Target, the ribosome maturation factor RimP from Actinomycetes: MGQAEQIREVASAAVAGSGVVVEDVAVHPAGKRRLVRVGVARDVADLPSDDLTSTVEPLTLDEVAEASRAVGAAMDEVDPLGNLAYTLEVSSLGVDHPLTTPAQFRRNVGRLVKLEVSAPPASGAEATQPAPTRASGITAGPIEGRLIEVGPDGIRLDEAPDDLLPYDRVSAAKVQVEFTRPGGKDD

Starting design, a 68-residue minibinder: SEEFEEVEEELIEELEEEFEVIVREVTEEDETNPYYVYIVRIIKKNGKTYVFPYVILDGTVYLDENSQ

Predicted starting complex, target first:
Amino acid sequence: MGQAEQIREVASAAVAGSGVVVEDVAVHPAGKRRLVRVGVARDVADLPSDDLTSTVEPLTLDEVAEASRAVGAAMDEVDPLGNLAYTLEVSSLGVDHPLTTPAQFRRNVGRLVKLEVSAPPASGAEATQPAPTRASGITAGPIEGRLIEVGPDGIRLDEAPDDLLPYDRVSAAKVQVEFTRPGGKDD
Amino acid sequence: SEEFEEVEEELIEELEEEFEVIVREVTEEDETNPYYVYIVRIIKKNGKTYVFPYVILDGTVYLDENSQ
Repeated sequence: MGQAEQIREVASAAVAGSGVVVEDVAVHPAGKRRLVRVGVARDVADLPSDDLTSTVEPLTLDEVAEASRAVGAAMDEVDPLGNLAYTLEVSSLGVDHPLTTPAQFRRNVGRLVKLEVSAPPASGAEATQPAPTRASGITAGPIEGRLIEVGPDGIRLDEAPDDLLPYDRVSAAKVQVEFTRPGGKDD
Repeated sequence: SEEFEEVEEELIEELEEEFEVIVREVTEEDETNPYYVYIVRIIKKNGKTYVFPYVILDGTVYLDENSQ
């Protein structure tokens, strides 16, 4: 059993029932100590099974801090690294975190995403006359749209609200940020 | 405390190796911004635990000035 798996079990138990789940665990060497990184997110398992459209509030800094205290206390008690010195980081997931699972998509209903749509299987050799027109509202290739519905069988985007996009046709999905132009927010 | 300030300075020096670091108050708008990555760094020294909440946006770390 690897250290990251053991830490994931400890961290997951520490936040169980708090409305937070552990998404990622990584352990990196950092000189004489380890850097333990634990990524957390809002638990969506308790949403009603027919609620595919409500937005989910991101974790606040206070919620991440509370999760970090729980994880830190549990790691002190269990000591999964066995006397190795370590630093613990507990963090929310950033916008660069890819969306691959239904839960990851579900947390992001209402947000703009960019993703790749795969082509349906072609049965003839004619697939390419790049007569690049839409057929049923969702064209293969890159698409950007607002997530409006996430369910067990796929997602819907505001760009094509009548078309369910099955998960097996979706890849490279990420939340998109709109950036302000020059003279913007940074000094 | 003096130990807190020493630990904080060590954290800032570490973060400055990769990021620009700005110490400021974290606001309610920061707390709900889905584009920030929220991080809490826990540092143990001399049997005490020090907790540093901070956020990252676009290669800049904003360390909460109200950490204790």

The site combined a RimP strand (L88 to S92), a neighbouring helix (L61, D62, V64, A65, S68 and D76) and nearby loops. The binder's second strand paired with the target strand, its Y38, V40 and I42 forming backbone hydrogen bonds with target S92, V90 and L88, respectively. Every structure and every verdict on binding came from computation, and none was measured. Each mutant was made from, and compared with, the best design up to that point, called the baseline.

## Mutant 1: D30E and L57E

D30E in the binder's second helix and L57E in its third strand were together predicted to be neutral. Neither position kept a steady contact with the target before or after, which probably explained the tolerance. The baseline was unchanged.

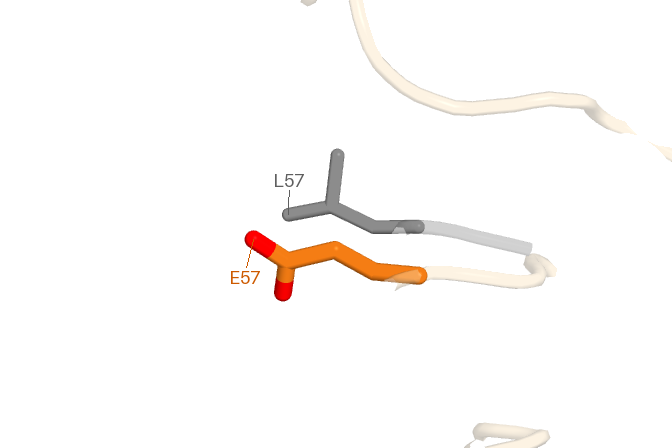
L57E, with the old side chain gray and the new one orange; target residues, blue in other close-ups, are too distant to be drawn. Only one of the repeated predictions is pictured each time, with dashes for its possible hydrogen bonds; the text goes by what most predictions agree on, which may be fewer bonds.

## Mutant 2: P34L and I42W

This pair came out level in the prediction and was not kept. In a binder loop, P34 had only grazed target P58 and R111, whereas leucine rested against V95 and R111. On the pairing strand, tryptophan retained the contacts of I42 with target S68 and L88, hydrogen-bonded to S68 and reached R69 and G72. The added contact brought no net predicted gain.

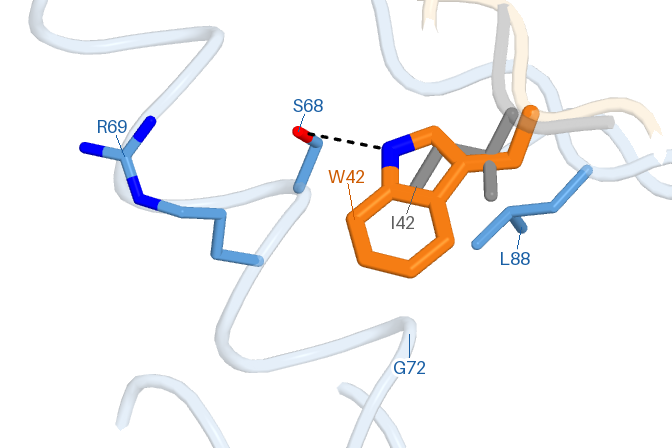
I42W beside target S68, R69, G72 and L88.

## Mutant 3: V40Y

V40Y was predicted to be neutral, leaving the baseline in place. Like valine, tyrosine lay against target V64, A65 and S68 and kept the backbone bond to V90, and it also reached L61. The helix face apparently had room for a ring without needing one.

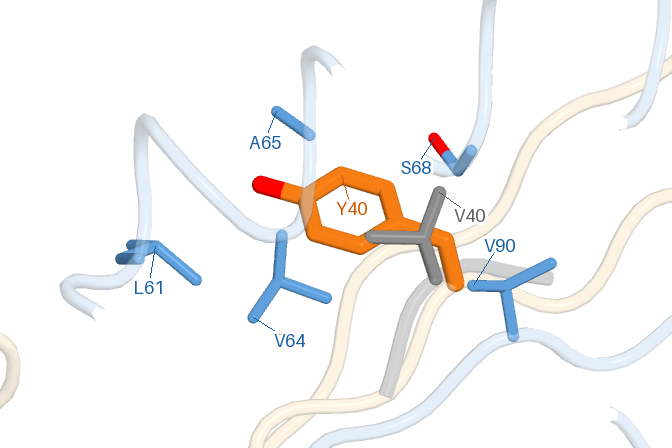
V40Y with target L61, V64, A65, S68 and V90.

## Mutant 4: V40Y and R41Y

Combining V40Y with R41Y was predicted to be deleterious, and the pair was dropped. R41 had contacted target T87 and formed a salt bridge with E89, but the mutant could not be placed reliably on the target. Since V40Y alone was tolerated, losing the arginine was the likelier cause, although the adjacent tyrosines might also have been incompatible.

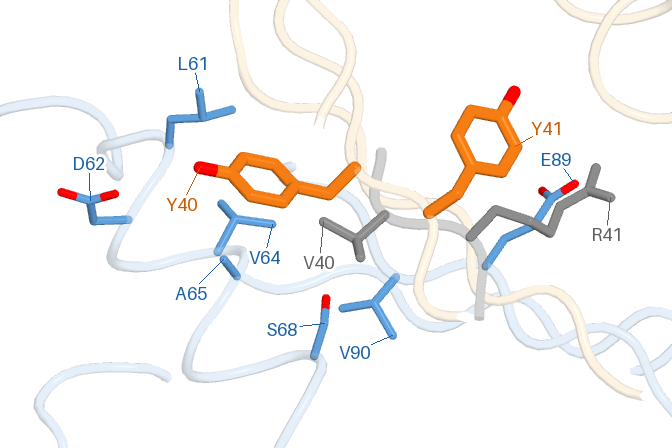
V40Y and R41Y with target residues including V64, S68, E89 and V90.

## Mutant 5: E31I

E31I, in the second helix, made no clear difference to the prediction and was not retained. It removed a negative charge close to target D62 and added a hydrophobic contact with target L61. Relieving the like-charge pairing in this way seemed insufficient.

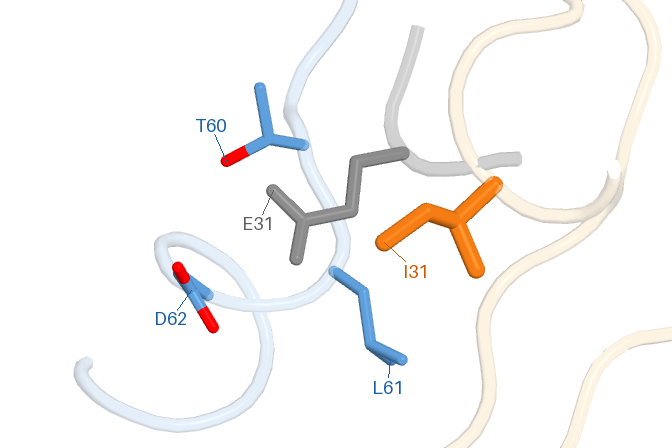
E31I near target T60, L61 and D62.

## Mutant 6: P34K

The loop mutation P34K came out behind in the prediction and was discarded. Proline had lightly touched target P58 and R111, and no dependable binding arrangement emerged for lysine. Repulsion from R111 was a possible cause, but there were no contacts to confirm it.

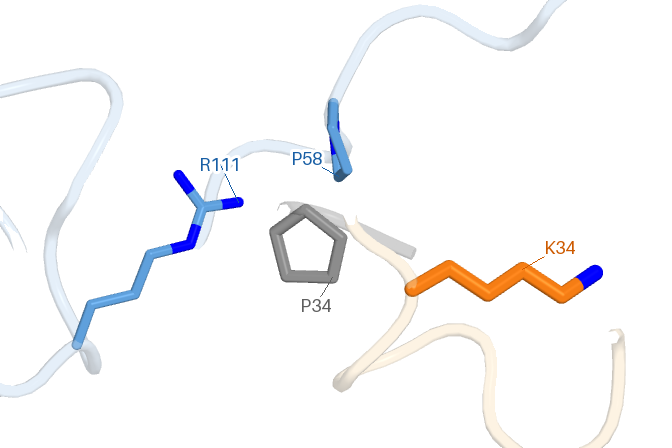
P34K, laid onto the earlier design's pose, with target P58 and R111.

## Mutant 7: Y38K

Y38K was predicted to be strongly beneficial and became the baseline. On the pairing strand, tyrosine had lain against target T60, L61, V64 and S92. Lysine kept the L61 contact and the hydrogen bonds to S92, and added a hydrogen bond to the backbone of target L59. Binder P34 also settled against target P58 and R111. Lysine probably suited this spot because its flexible stem could pass along L61 and deliver an amine to a backbone carbonyl.

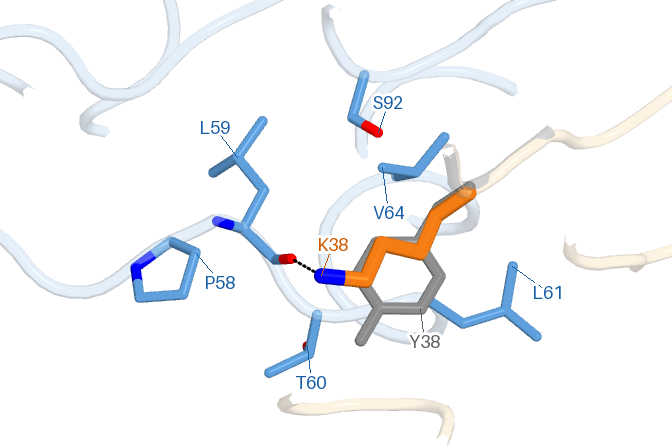
Y38K among target P58, L59, T60, L61, V64 and S92.

## Mutant 8: E31K

The charge reversal E31K came out far ahead in the prediction and was carried forward with K38. In the baseline, E31 had touched target L61 and hydrogen-bonded to the backbone of L61 and D62, while sitting near the like charge of D62. Lysine formed a salt bridge with D62, stayed against L61 and shared a backbone hydrogen bond with it. The charge pairing apparently outweighed both the approach of binder E28 to D62 and the loss of the bond between binder Y54 and target E89.

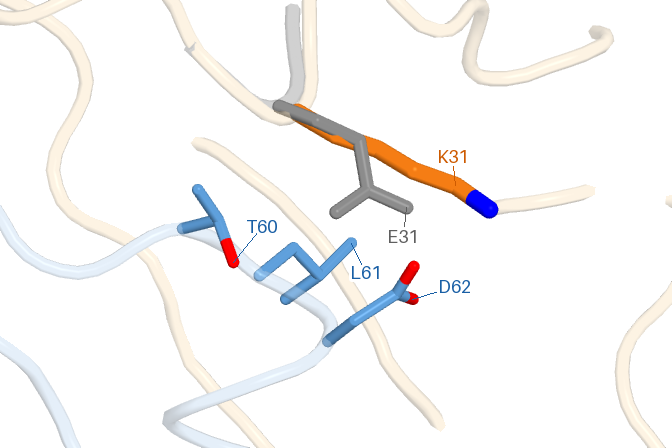
E31K beside target T60, L61 and D62.

## Mutant 9: K38L

K38L was predicted to be deleterious, so lysine stayed. Leucine contacted target T60, L61 and S92 and preserved the strand pairing, but lost the V64 contact and could not hydrogen-bond to L59. The salt bridge from binder K31 to target D62 also disappeared, although binder Y54 regained its bond to target E89. Hydrophobic contact thus seemed a poor substitute for the amine.

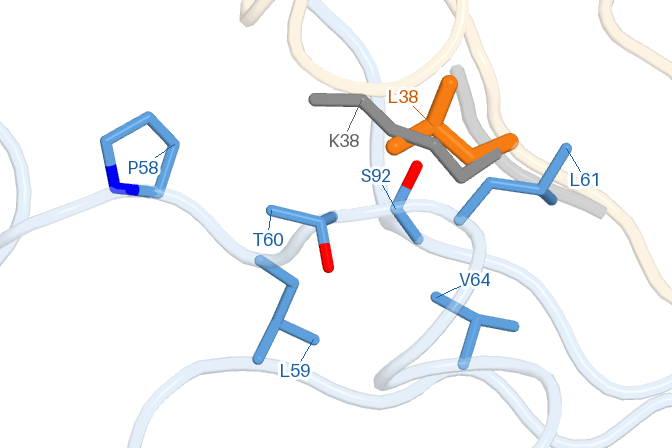
K38L with target P58, L59, T60, L61, V64 and S92.

## Mutant 10: K31Y

With K31Y, the design fell far behind in the prediction, and the baseline stood. Tyrosine kept the backbone bond to target L61 and leaned on D62, but could not form the salt bridge, probably the main cost. Elsewhere, binder V37 left target G94. Neither the return of the Y54 bond to target E89 nor the departure of binder E28 from D62 compensated.

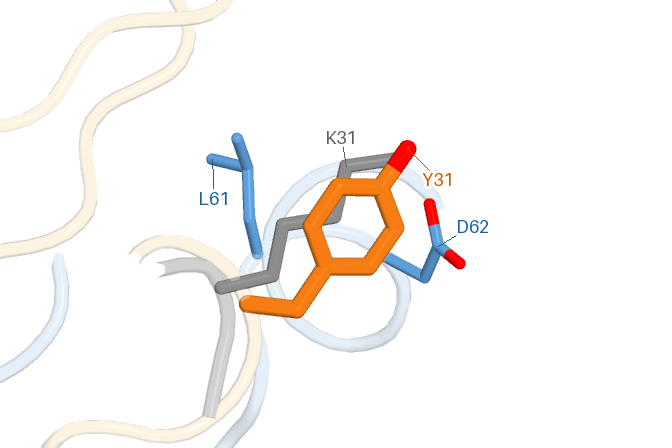
K31Y next to target L61 and D62.

## Mutant 11: I39T and L57F

Together, I39T and L57F were predicted to be beneficial, and both entered the baseline. Threonine preserved the contacts of I39 with target E89 and S91 while adding a hydrogen bond to S91, a plausible fit for that polar stretch of strand. Phenylalanine reached the hydrophobic target V177, where L57 had made no lasting contact. Binder V37 lost its contact with target G94. Neither mutation was tested alone, so the gain could not be assigned to either.

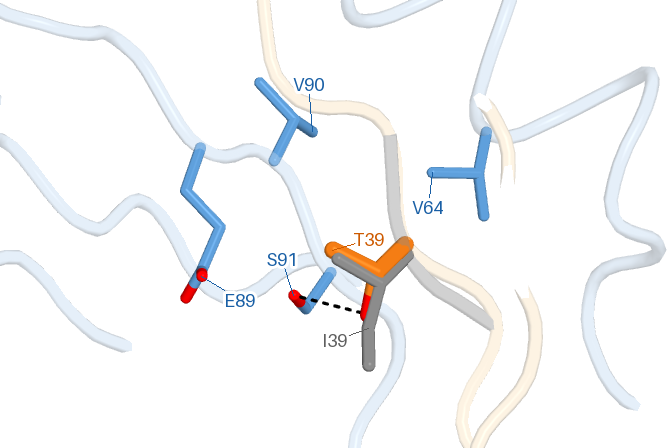
I39T with target V64, E89, V90 and S91.

## Mutant 12: Y54H

Y54H, in the third strand, was neutral in the prediction and was not adopted. Tyrosine hydrogen-bonded to target E89 in this baseline, whereas histidine only brushed target L61. That bond, which had come and gone in earlier mutants, appeared dispensable.

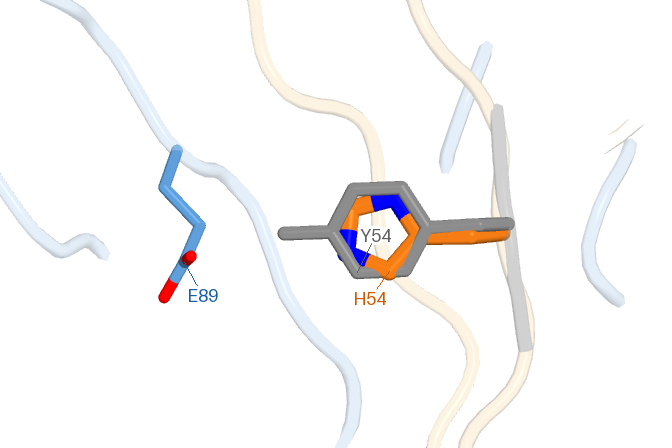
Y54H and target E89.

## Mutant 13: K38T

K38T came out behind in the prediction and was set aside. Threonine kept the contacts with target T60 and L61 and gained a hydrogen bond to S92, but lost the V64 contact and the bond to the L59 backbone. It was probably too short, suggesting that reach mattered here as well as polarity.

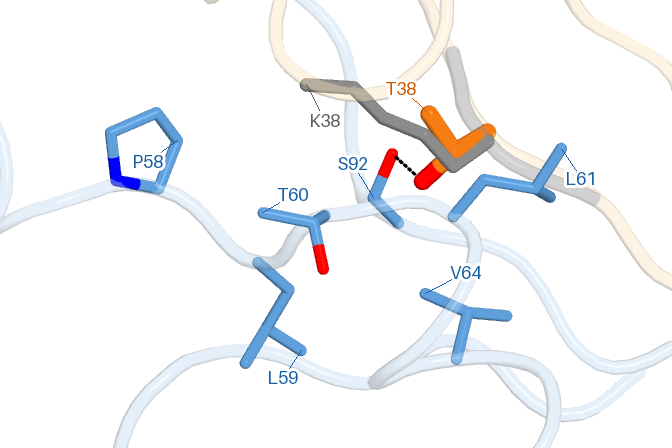
K38T among target P58, L59, T60, L61, V64 and S92.

## Mutant 14: V37Y and R41I

These two second-strand mutations were jointly predicted to be deleterious, and neither was kept. V37 had skimmed target S91, S92 and G94, while tyrosine sat against L93 and G94. Isoleucine still touched target E89 and avoided the like charge of target R37, but gave up arginine's E89 salt bridge and L35 contact. Binder K38 also drew away from target T60 and V64. The lost salt bridge was a plausible cause, consistent with mutant 4, but R41 was never changed alone.

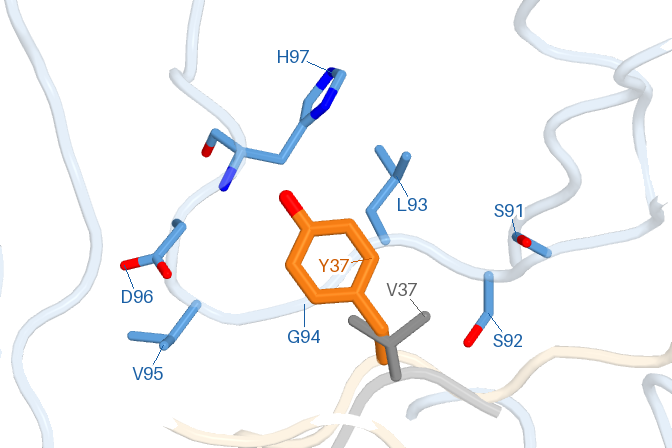
V37Y beside the target segment from S91 to H97.

## Mutant 15: K31Y

On the baseline containing T39 and F57, K31Y was again predicted to be deleterious, though less severely, and lysine was retained. Tyrosine kept both the packing and the backbone bond with target L61, while binder R41 lost its packing against target E89. The D62 salt bridge was missing in both backgrounds, making its loss the likeliest shared explanation.

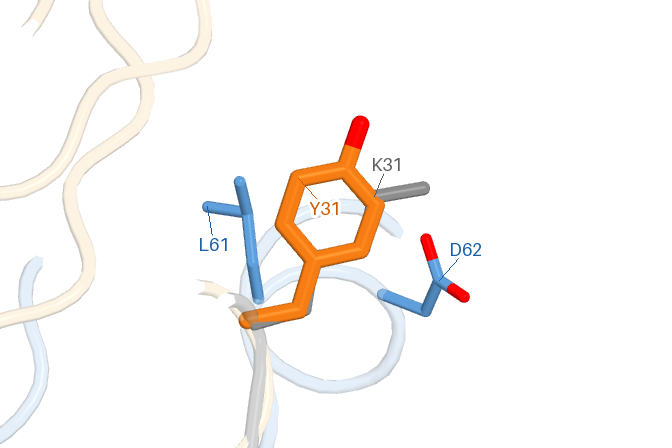
K31Y with target L61 and D62.

## Mutant 16: I42V

The prediction put I42V about even with the baseline, which was retained. Valine lost the contact with target S68 but still lay against L88 and bonded to its backbone. Together with the tryptophan in mutant 2, this suggested that side-chain size mattered little while the strand pairing held.

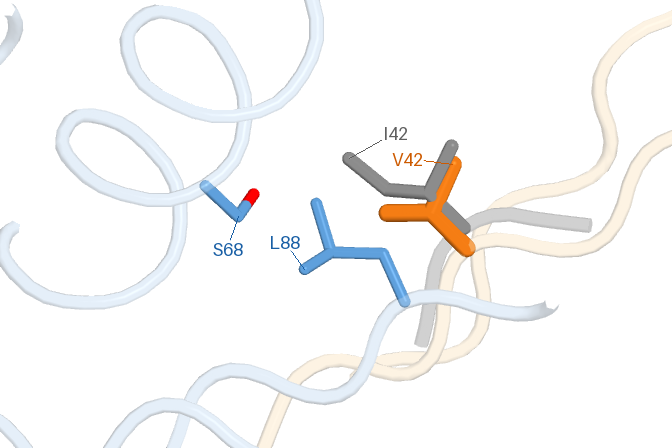
I42V near target S68 and L88.

## Mutant 17: K44Y

K44Y was predicted to be neutral and was not carried forward. This second-strand lysine had formed a salt bridge with target D76 and a hydrogen bond from its backbone to target R33. Tyrosine exchanged these for contact with target Y86. Either the new packing compensated, or the polar contacts had contributed little.

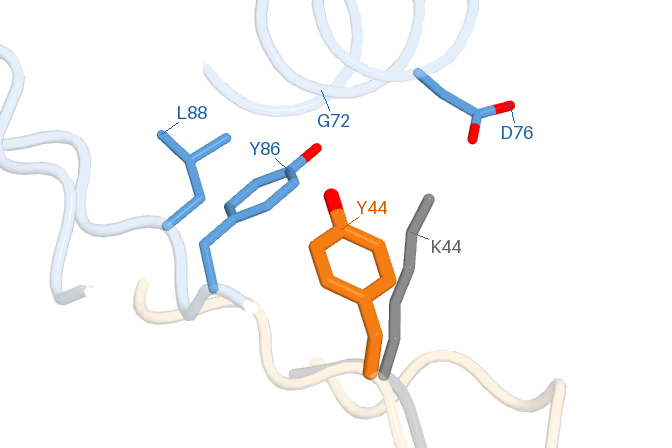
K44Y with target G72, D76, Y86 and L88.

## Mutant 18: K31L and F57A

K31L with F57A came out far behind in the prediction and was rejected. Leucine maintained the contacts with target L61 but lost the D62 salt bridge, and alanine no longer reached target V177. Binder T32 and K38 both lost contact with target T60. Both mutations could have contributed, and their effects were not separated.

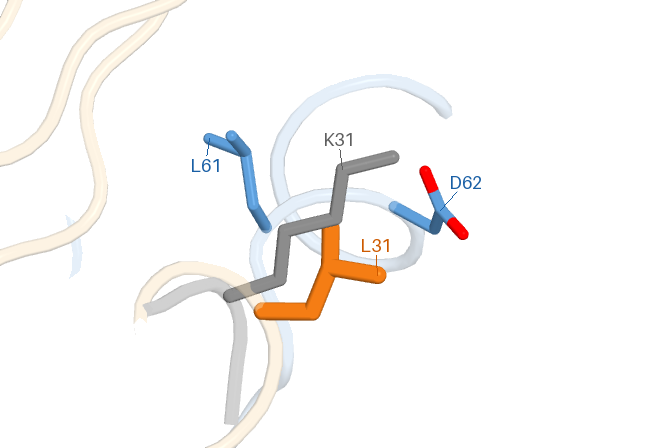
K31L beside target L61 and D62.

## The best design and the target's preferences

The best design carried E31K, Y38K, I39T and L57F. It came out far ahead of the start in the prediction, with a confidently modelled interface.

Final sequence: SEEFEEVEEELIEELEEEFEVIVREVTEEDKTNPYYVKTVRIIKKNGKTYVFPYVIFDGTVYLDENSQ

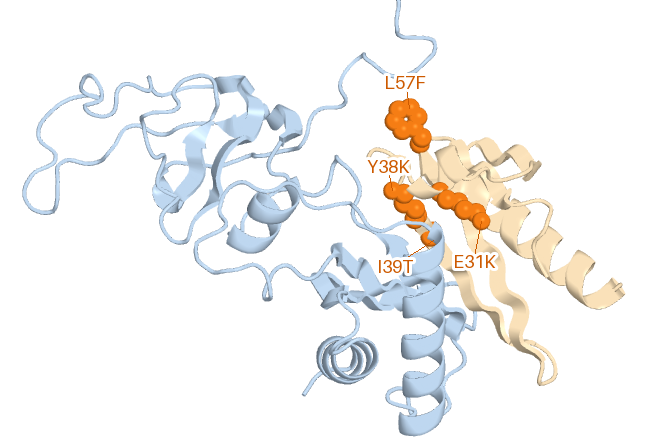
The final complex, with the target pale blue, the binder pale orange and the side chains that differ from the start as orange spheres.

The predictions favored a binder strand paired through positions 38, 40 and 42 with target S92, V90 and L88, supported by two lysines. Binder position 31 did best with a positive charge facing target D62, and position 38 with a long hydrogen-bond donor able to reach the target L59 backbone. Threonine at 39 beside target S91 and phenylalanine at 57 against target V177 were favored as a pair. Arginine at 41, opposite target E89, appeared worth keeping, although that evidence came only from double mutants.

Binder positions 40 and 42 accepted both small hydrophobic and aromatic side chains, and 44 and 54 each tolerated the one substitution tried. The predictions argued against an acidic or uncharged residue at 31, a short or hydrophobic one at 38, and lysine at 34 near target R111.